# Designing a nanobody against small nuclear ribonucleoprotein G

The binder covers a surface of probable small nuclear ribonucleoprotein G made mostly of β-strands, where exposed hydrophobic side chains are bordered by charged and polar ones. It is a 124-residue nanobody that reaches this surface through its three CDR loops. All structures and effects on binding here are a model's predictions, and none has been measured.

Target sequence: MTFGKQADPDLTKLLDKKLAIKLNGNRTVHGILRGFDTFMNIALKDTVEVVSPTEKYEIGMVIIRGNSILLMEPLESMAYVPKTE

Starting nanobody: QVQLVESVGGLVQPGDSLRLSCAASGPIDSLLAVAWFRQVPGKEREFVSHIFSIGVTDYADSVEGRFTISRDSAKRTVYLQMNTLAPEDTAAYYCAAAADSDYFGYFEKNYASWGQGTLVTVSS

Predicted starting complex, target first:
Amino acid sequence: MTFGKQADPDLTKLLDKKLAIKLNGNRTVHGILRGFDTFMNIALKDTVEVVSPTEKYEIGMVIIRGNSILLMEPLESMAYVPKTE
Amino acid sequence: QVQLVESVGGLVQPGDSLRLSCAASGPIDSLLAVAWFRQVPGKEREFVSHIFSIGVTDYADSVEGRFTISRDSAKRTVYLQMNTLAPEDTAAYYCAAAADSDYFGYFEKNYASWGQGTLVTVSS
């Protein structure tokens, strides 16, 4: 039996992870997820706005309007973190 | 466009506490960010603190540990509790709300709605 495919990301599993966020207007920010709500408004810390591969700006702690988000993806793999014990 | 009104400020002594309030004309839960800024005469307006709709807060380094931002959604009001005031805290204090931007943080350009300001004087 097959369930329907996942429609929305599970933001709880992304807390404290570094994300790449694509916004309206071809803008990109990277930051660490600190919080979210049911409208996908998200708070990031240590946020960097990426204007081009060579032009980046630190913008600190921000909240991002959910309806401006086009894409959200983790910047680090979580599936195969080696255990040392 | 939400209208914001700051409480009356005051003249206080070094070490005193003062609480400012910022009353909004509408529900504050729909405001993604509410912030306090301050301006010393002759200088540019500077960030003091913000509170995001999701409850996350932050502070400028110069006030962290002494000031606390909070909100009361039922009263449509954001507060700035200012403890251990010093003469360098003397400024006009403004509350501001984010309305129409993709993201909101420390920069005054992120905020569209502004109160008229209230003067806090800490005697030297």

Numbering runs sequentially along each chain rather than by an antibody scheme. At the start, the binder's CDR2 lies over target A43, M61 and I63, while CDR3 follows target I59 to R65 and hydrogen-bonds to its backbone. Every mutation is in the binder, and each variant is built on and compared with the best design so far.

## F52N + G105P + Y106W

In CDR2, F52 packs against target A43, M61, V62 and I63. In CDR3, G105 grazes target M61 and V62, while Y106 rests on G60 and M61 and hydrogen-bonds to the M61 backbone. Predicted binding is much weaker, and the model finds no reliable pose. A polar asparagine may suit the hydrophobic patch poorly, but the rigid proline or bulky tryptophan could also be responsible.

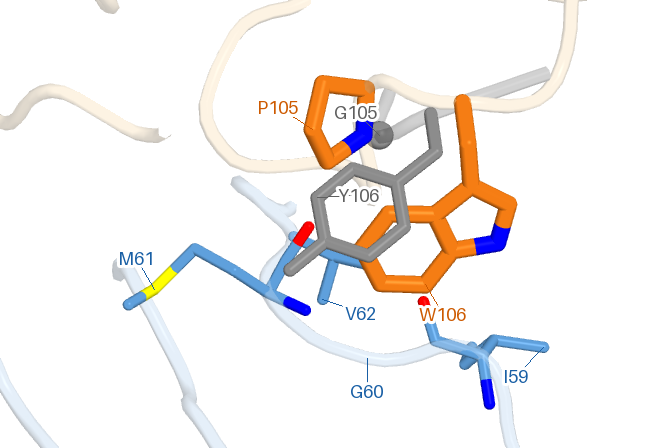
Y106W and G105P near target I59 to V62, overlaid on the earlier pose, with old side chains gray, new ones orange and target residues blue. In every panel, a dashed line is a polar contact in that particular model; the text counts only contacts that most of the models share.

## F52Y + G105K

A hydroxyl is added to F52 on that same patch, and lysine replaces the lightly contacting G105. The modelled interface deteriorates sharply, leaving no dependable pose. Either mutation could put a polar group where it is costly to bury.

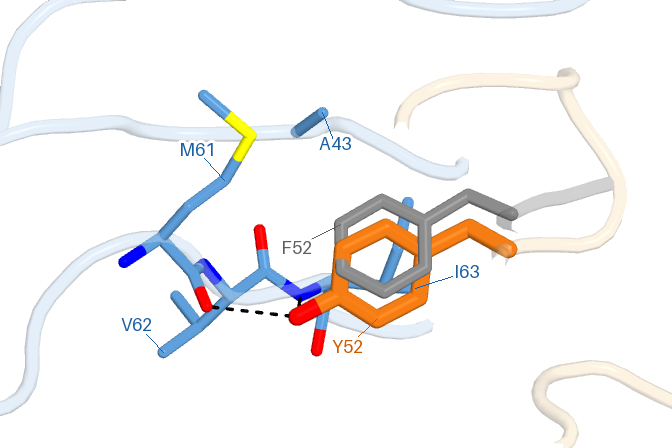
F52Y with target A43, M61, V62 and I63.

## I54L + F104L + Y106I

I54 sits against target G35, F36, D37, A43 and I63. F104 pairs its backbone with target I63 and packs on I63 and R65, and Y106 covers G60 and M61. The combination is predicted to diminish binding greatly, and its placement is uncertain. All the new residues are hydrophobic, which suggests that shape matters as well.

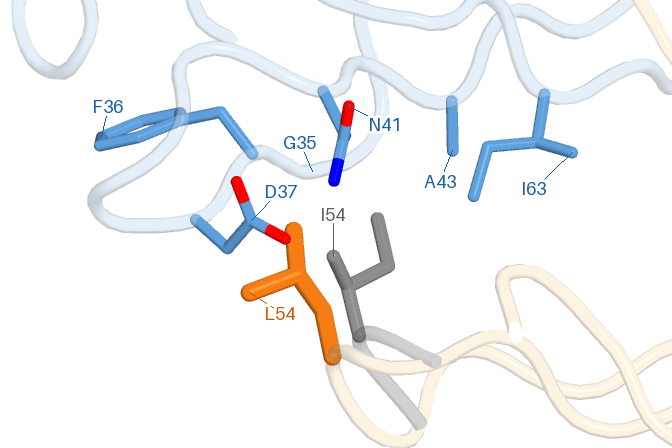
I54L with target G35 to D37, N41, A43 and I63.

## Y106R

Arginine replaces the tyrosine lying on target G60 and M61. Predicted binding is essentially unchanged, so the starting design stays. R106 only brushes target M61, suggesting that the tyrosine's packing and hydrogen bond contribute little.

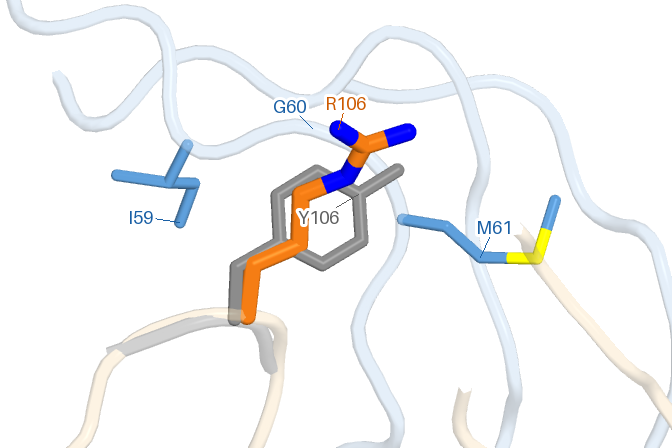
Y106R with target I59, G60 and M61.

## F104W

The ring that packs on target I63 and R65 becomes larger. The modelled interface deteriorates. W104 keeps that packing and the backbone bond, but binder S101 loses its bond to target R65, and binder Y106 lets go of target M61. The extra bulk probably displaces neighbouring parts of the loop.

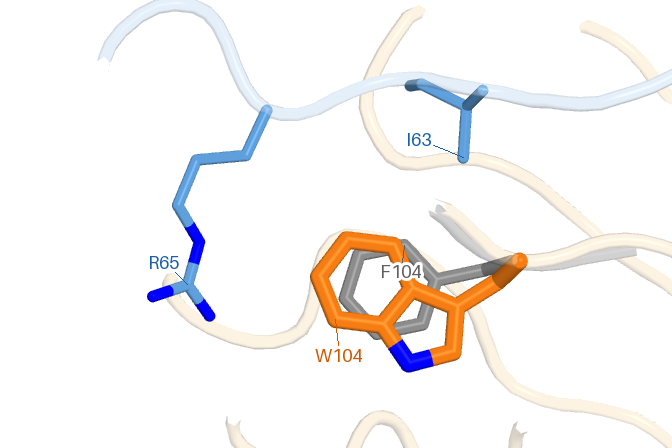
F104W with target I63 and R65.

## F52Y + Y103F

F52, on the patch around target M61, gains a hydroxyl. Y103, which packs on target I59, V62 and I64, loses the hydroxyl that bonds to target E49. Predicted binding falls steeply, with no trustworthy pose. F52Y has now fared badly with two different partners, which casts suspicion on it without isolating it.

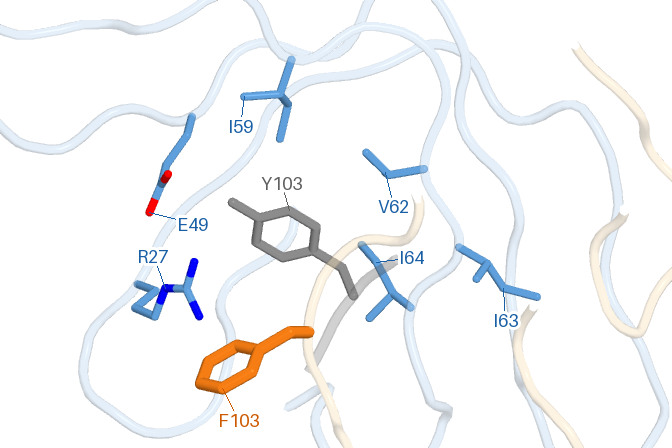
Y103F with target R27, E49, I59 and V62 to I64.

## F52V + S101W

Valine replaces the ring over target A43 and M61 to I63, and tryptophan replaces S101, which makes a backbone hydrogen bond to target R65. The pair is predicted to diminish binding severely, and the model cannot settle on a pose. Valine may leave a cavity, or tryptophan may crowd CDR3.

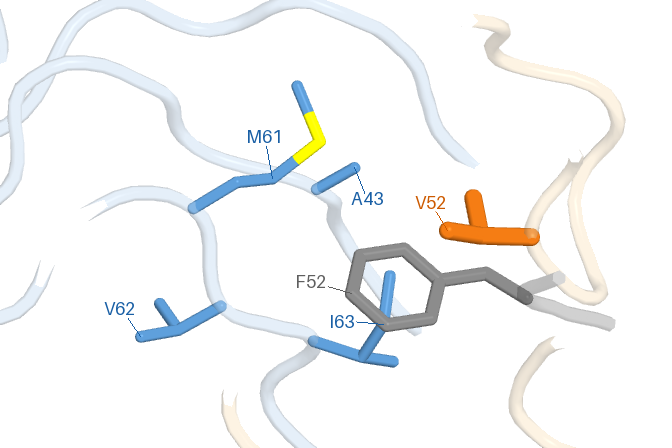
F52V with target A43, M61, V62 and I63.

## L32Y + F52K + I54H

L32 in CDR1 touches target N41, I63 and R65, and both F52 and I54 also lean on target I63. Predicted binding is far weaker, again without a convincing pose. Surrounding a hydrophobic side chain with more polar groups, including a charge, is a plausible cause.

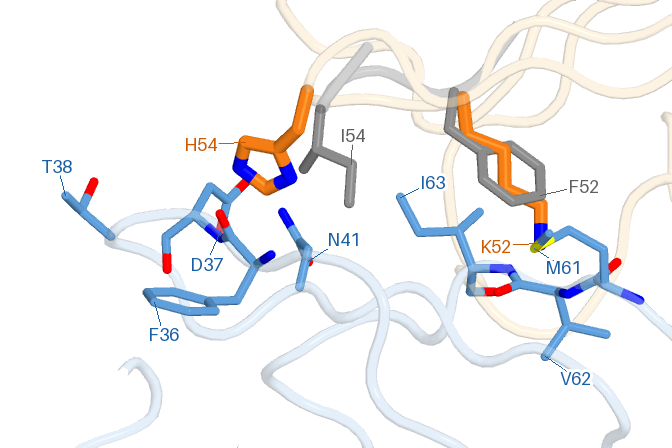
I54H and F52K overlaid on the earlier pose, near target F36 to T38, N41 and M61 to I63.

## F104N

A small polar residue replaces the phenylalanine on target I63 and R65. The modelled interface worsens. N104 gives up the backbone pairing with target I63 and bonds to the I59 backbone instead. Binder V56 gains contact with target R34, but binder L32, S101 and Y103 lose contacts with target N41, R65 and I64, respectively. The loop appears to slip when this position turns polar.

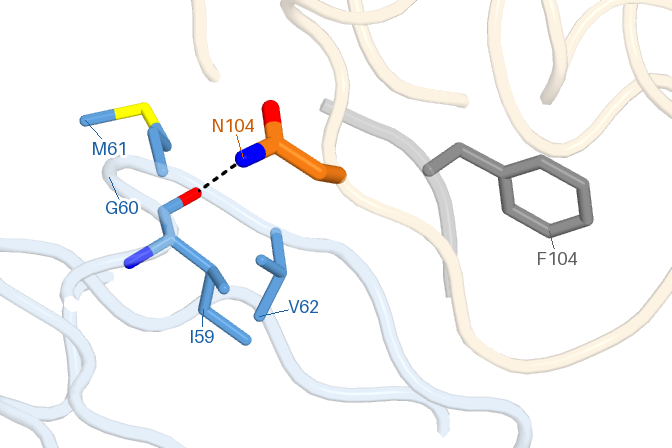
F104N with target I59 to V62, the old binder overlaid on the new pose.

## S101I + F104V

S101 makes a backbone bond to target R65, and F104 makes one to I63 while packing on both residues. The modelled interface improves, and this becomes the best design so far. Both backbone bonds survive, although the ring's packing is gone, as are binder L32's contact with target N41 and binder A99's bond to R65. The contacts do not explain the gain. Both new residues are β-branched and may favor an extended backbone beside the target's strand, but neither can be credited alone.

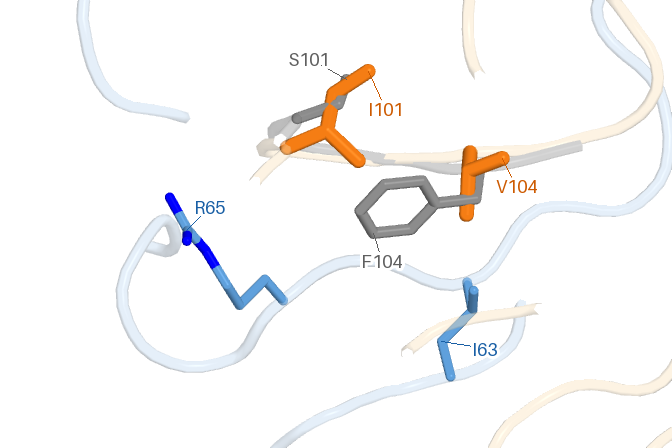
F104V and S101I with target I63 and R65.

## Y103I

In the new design, Y103 packs on target L23, I59, V62 and I64 and hydrogen-bonds to E49. Replacing it is predicted to boost binding, and the mutation is carried forward. I103 touches target L23 and V62, and binder V104 now packs on target I63. A compact hydrophobic side chain probably lets the loop sit closer, outweighing the lost hydrogen bond.

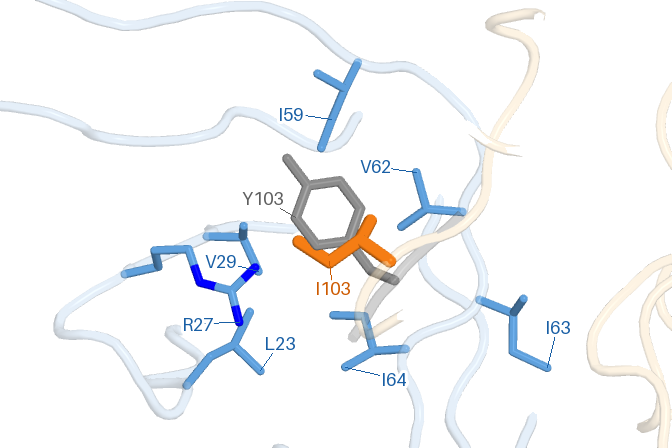
Y103I with target L23, R27, V29, I59 and V62 to I64.

## I101A + V104F

I101 now only grazes target R65, while V104 pairs with and packs on target I63. Predicted binding is much weaker. F104 keeps the I63 contacts, binder A99 and A101 make backbone bonds to target R65, and binder Y106 regains target M61. However, binder D100 loses a salt bridge to R65. That loss, or the removal of β-branching, may matter more than the added contacts.

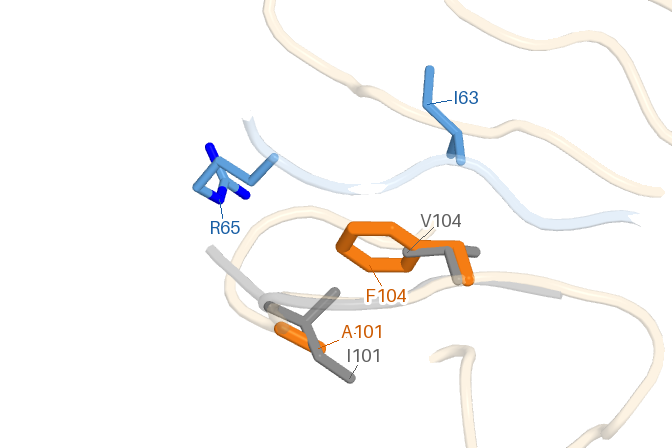
V104F and I101A with target I63 and R65.

## F52N + G105K

F52 still covers target A43 and M61 to I63, and G105 still makes only glancing contact with M61 and V62. The modelled interface deteriorates badly, and no reliable pose emerges. The revised CDR3 does not compensate, perhaps because the hydrophobic patch loses its aromatic cover, though the lysine could also be at fault.

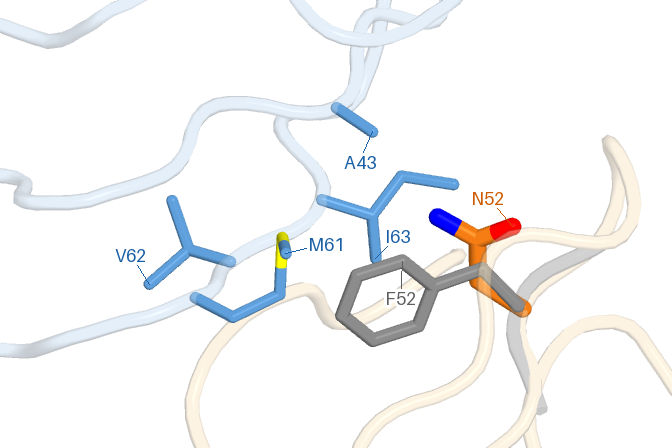
F52N overlaid on the earlier pose, with target A43 and M61 to I63.

## I103Y + V104F

The original aromatics return in place of I103, on target L23 and V62, and V104, on target I63. This is predicted to diminish binding substantially. Both rings merely skim the target, position 104 loses its backbone bond, and the salt bridge from binder D100 to target R65 disappears. I101 is still present, so it seems insufficient without its compact neighbours.

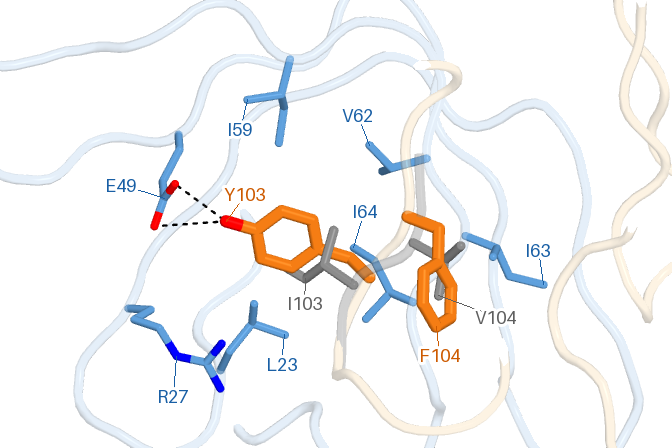
I103Y and V104F with target L23, R27, E49, I59 and V62 to I64.

## I54V + G105T + K109G

I54 lies on target G35 to D37, A43 and I63. G105 hardly reaches target M61 and V62, and K109 has no consistent target contact. Predicted binding is stronger, and all three mutations are kept.

V54 trades target A43 for N41, T105 packs on target V62, and G109 makes no steady contact. Binder L32, V56 and I103 gain packing on target N41, R34 and I64, respectively. Binder D102 loses its salt bridge to target R27, and binder F107 leaves target I59. Threonine may help by extending the β-branched stretch, but the individual effects are unresolved.

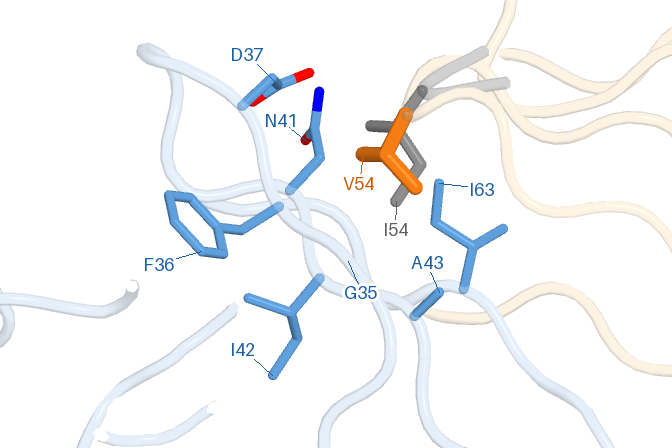
I54V with target G35 to D37, N41 to A43 and I63.

## D102S + I103V + Y106H

D102 forms a backbone bond and a salt bridge with target R65 and hydrogen-bonds to S68. I103 packs on target L23, V62 and I64, and Y106 on G60 and M61. The modelled interface deteriorates. S102 keeps the backbone and S68 bonds and adds one to target N24, but has no charge for the salt bridge. V103 reaches only target V62, and H106 scarcely meets M61. Since position 106 tolerated arginine, the lost charge and shorter side chain at 103 are the likelier causes.

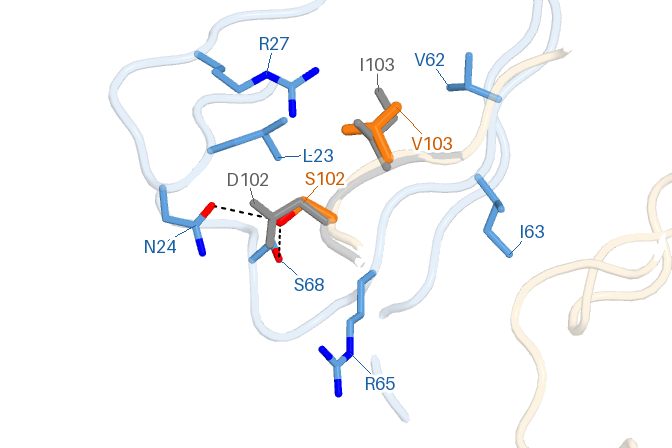
D102S and I103V with target L23, N24, R27, V62, I63, R65 and S68.

## V54I + V56I + Y106R

V54 touches target G35 to D37, N41 and I63, V56 touches R34, A43 and M61, and Y106 lies on G60 and M61. Predicted binding holds about level, and the variant is not adopted. I54 gains target A43 but loses N41 and I63, I56 loses A43, and R106 has no stable contact. Binder D102 picks up target N24, while binder H50 leaves target M61. These positions appear to allow some variation, unless opposing effects cancel.

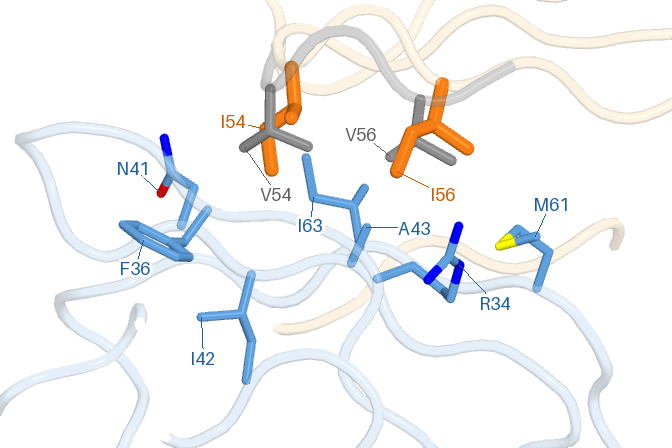
V54I and V56I with target R34, F36, N41 to A43, M61 and I63.

## The resulting design

The best design overall carries I54V + S101I + Y103I + F104V + G105T + K109G. Its predicted binding is far stronger than the starting design's, and the model is confident in its interface.

Final nanobody: QVQLVESVGGLVQPGDSLRLSCAASGPIDSLLAVAWFRQVPGKEREFVSHIFSVGVTDYADSVEGRFTISRDSAKRTVYLQMNTLAPEDTAAYYCAAAADIDIVTYFEGNYASWGQGTLVTVSS

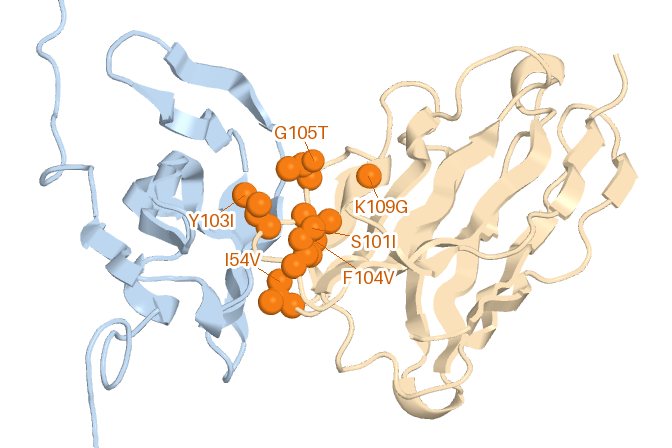
The final complex, with the target pale blue, the binder pale orange and mutated side chains as orange spheres.

## What this target wants

The predictions favor a CDR3 that runs closely along target V62 to R65, with backbone hydrogen bonds from binder positions 101, 102 and 104. Compact β-branched side chains suit this stretch: isoleucine at 101, isoleucine at 103 against target L23, V62 and I64, valine at 104 on target I63, and threonine at 105 on target V62. Only Y103I improved the prediction as a lone mutation. Aspartate at 102 complements target R65 and S68.

In the other loops, the favored designs keep binder F52 over target A43 and M61 to I63, flanked by aliphatic residues at 32, 54 and 56. Every variant that replaced F52 lost its predicted pose, although each carried other mutations. Binder position 106 appears more permissive.

The predictions argue against tryptophan or asparagine at 104, restoring the aromatics at 103 and 104, and making the residues around target I63 more polar. They favor close fit and preserved backbone pairing over larger side chains or additional contacts.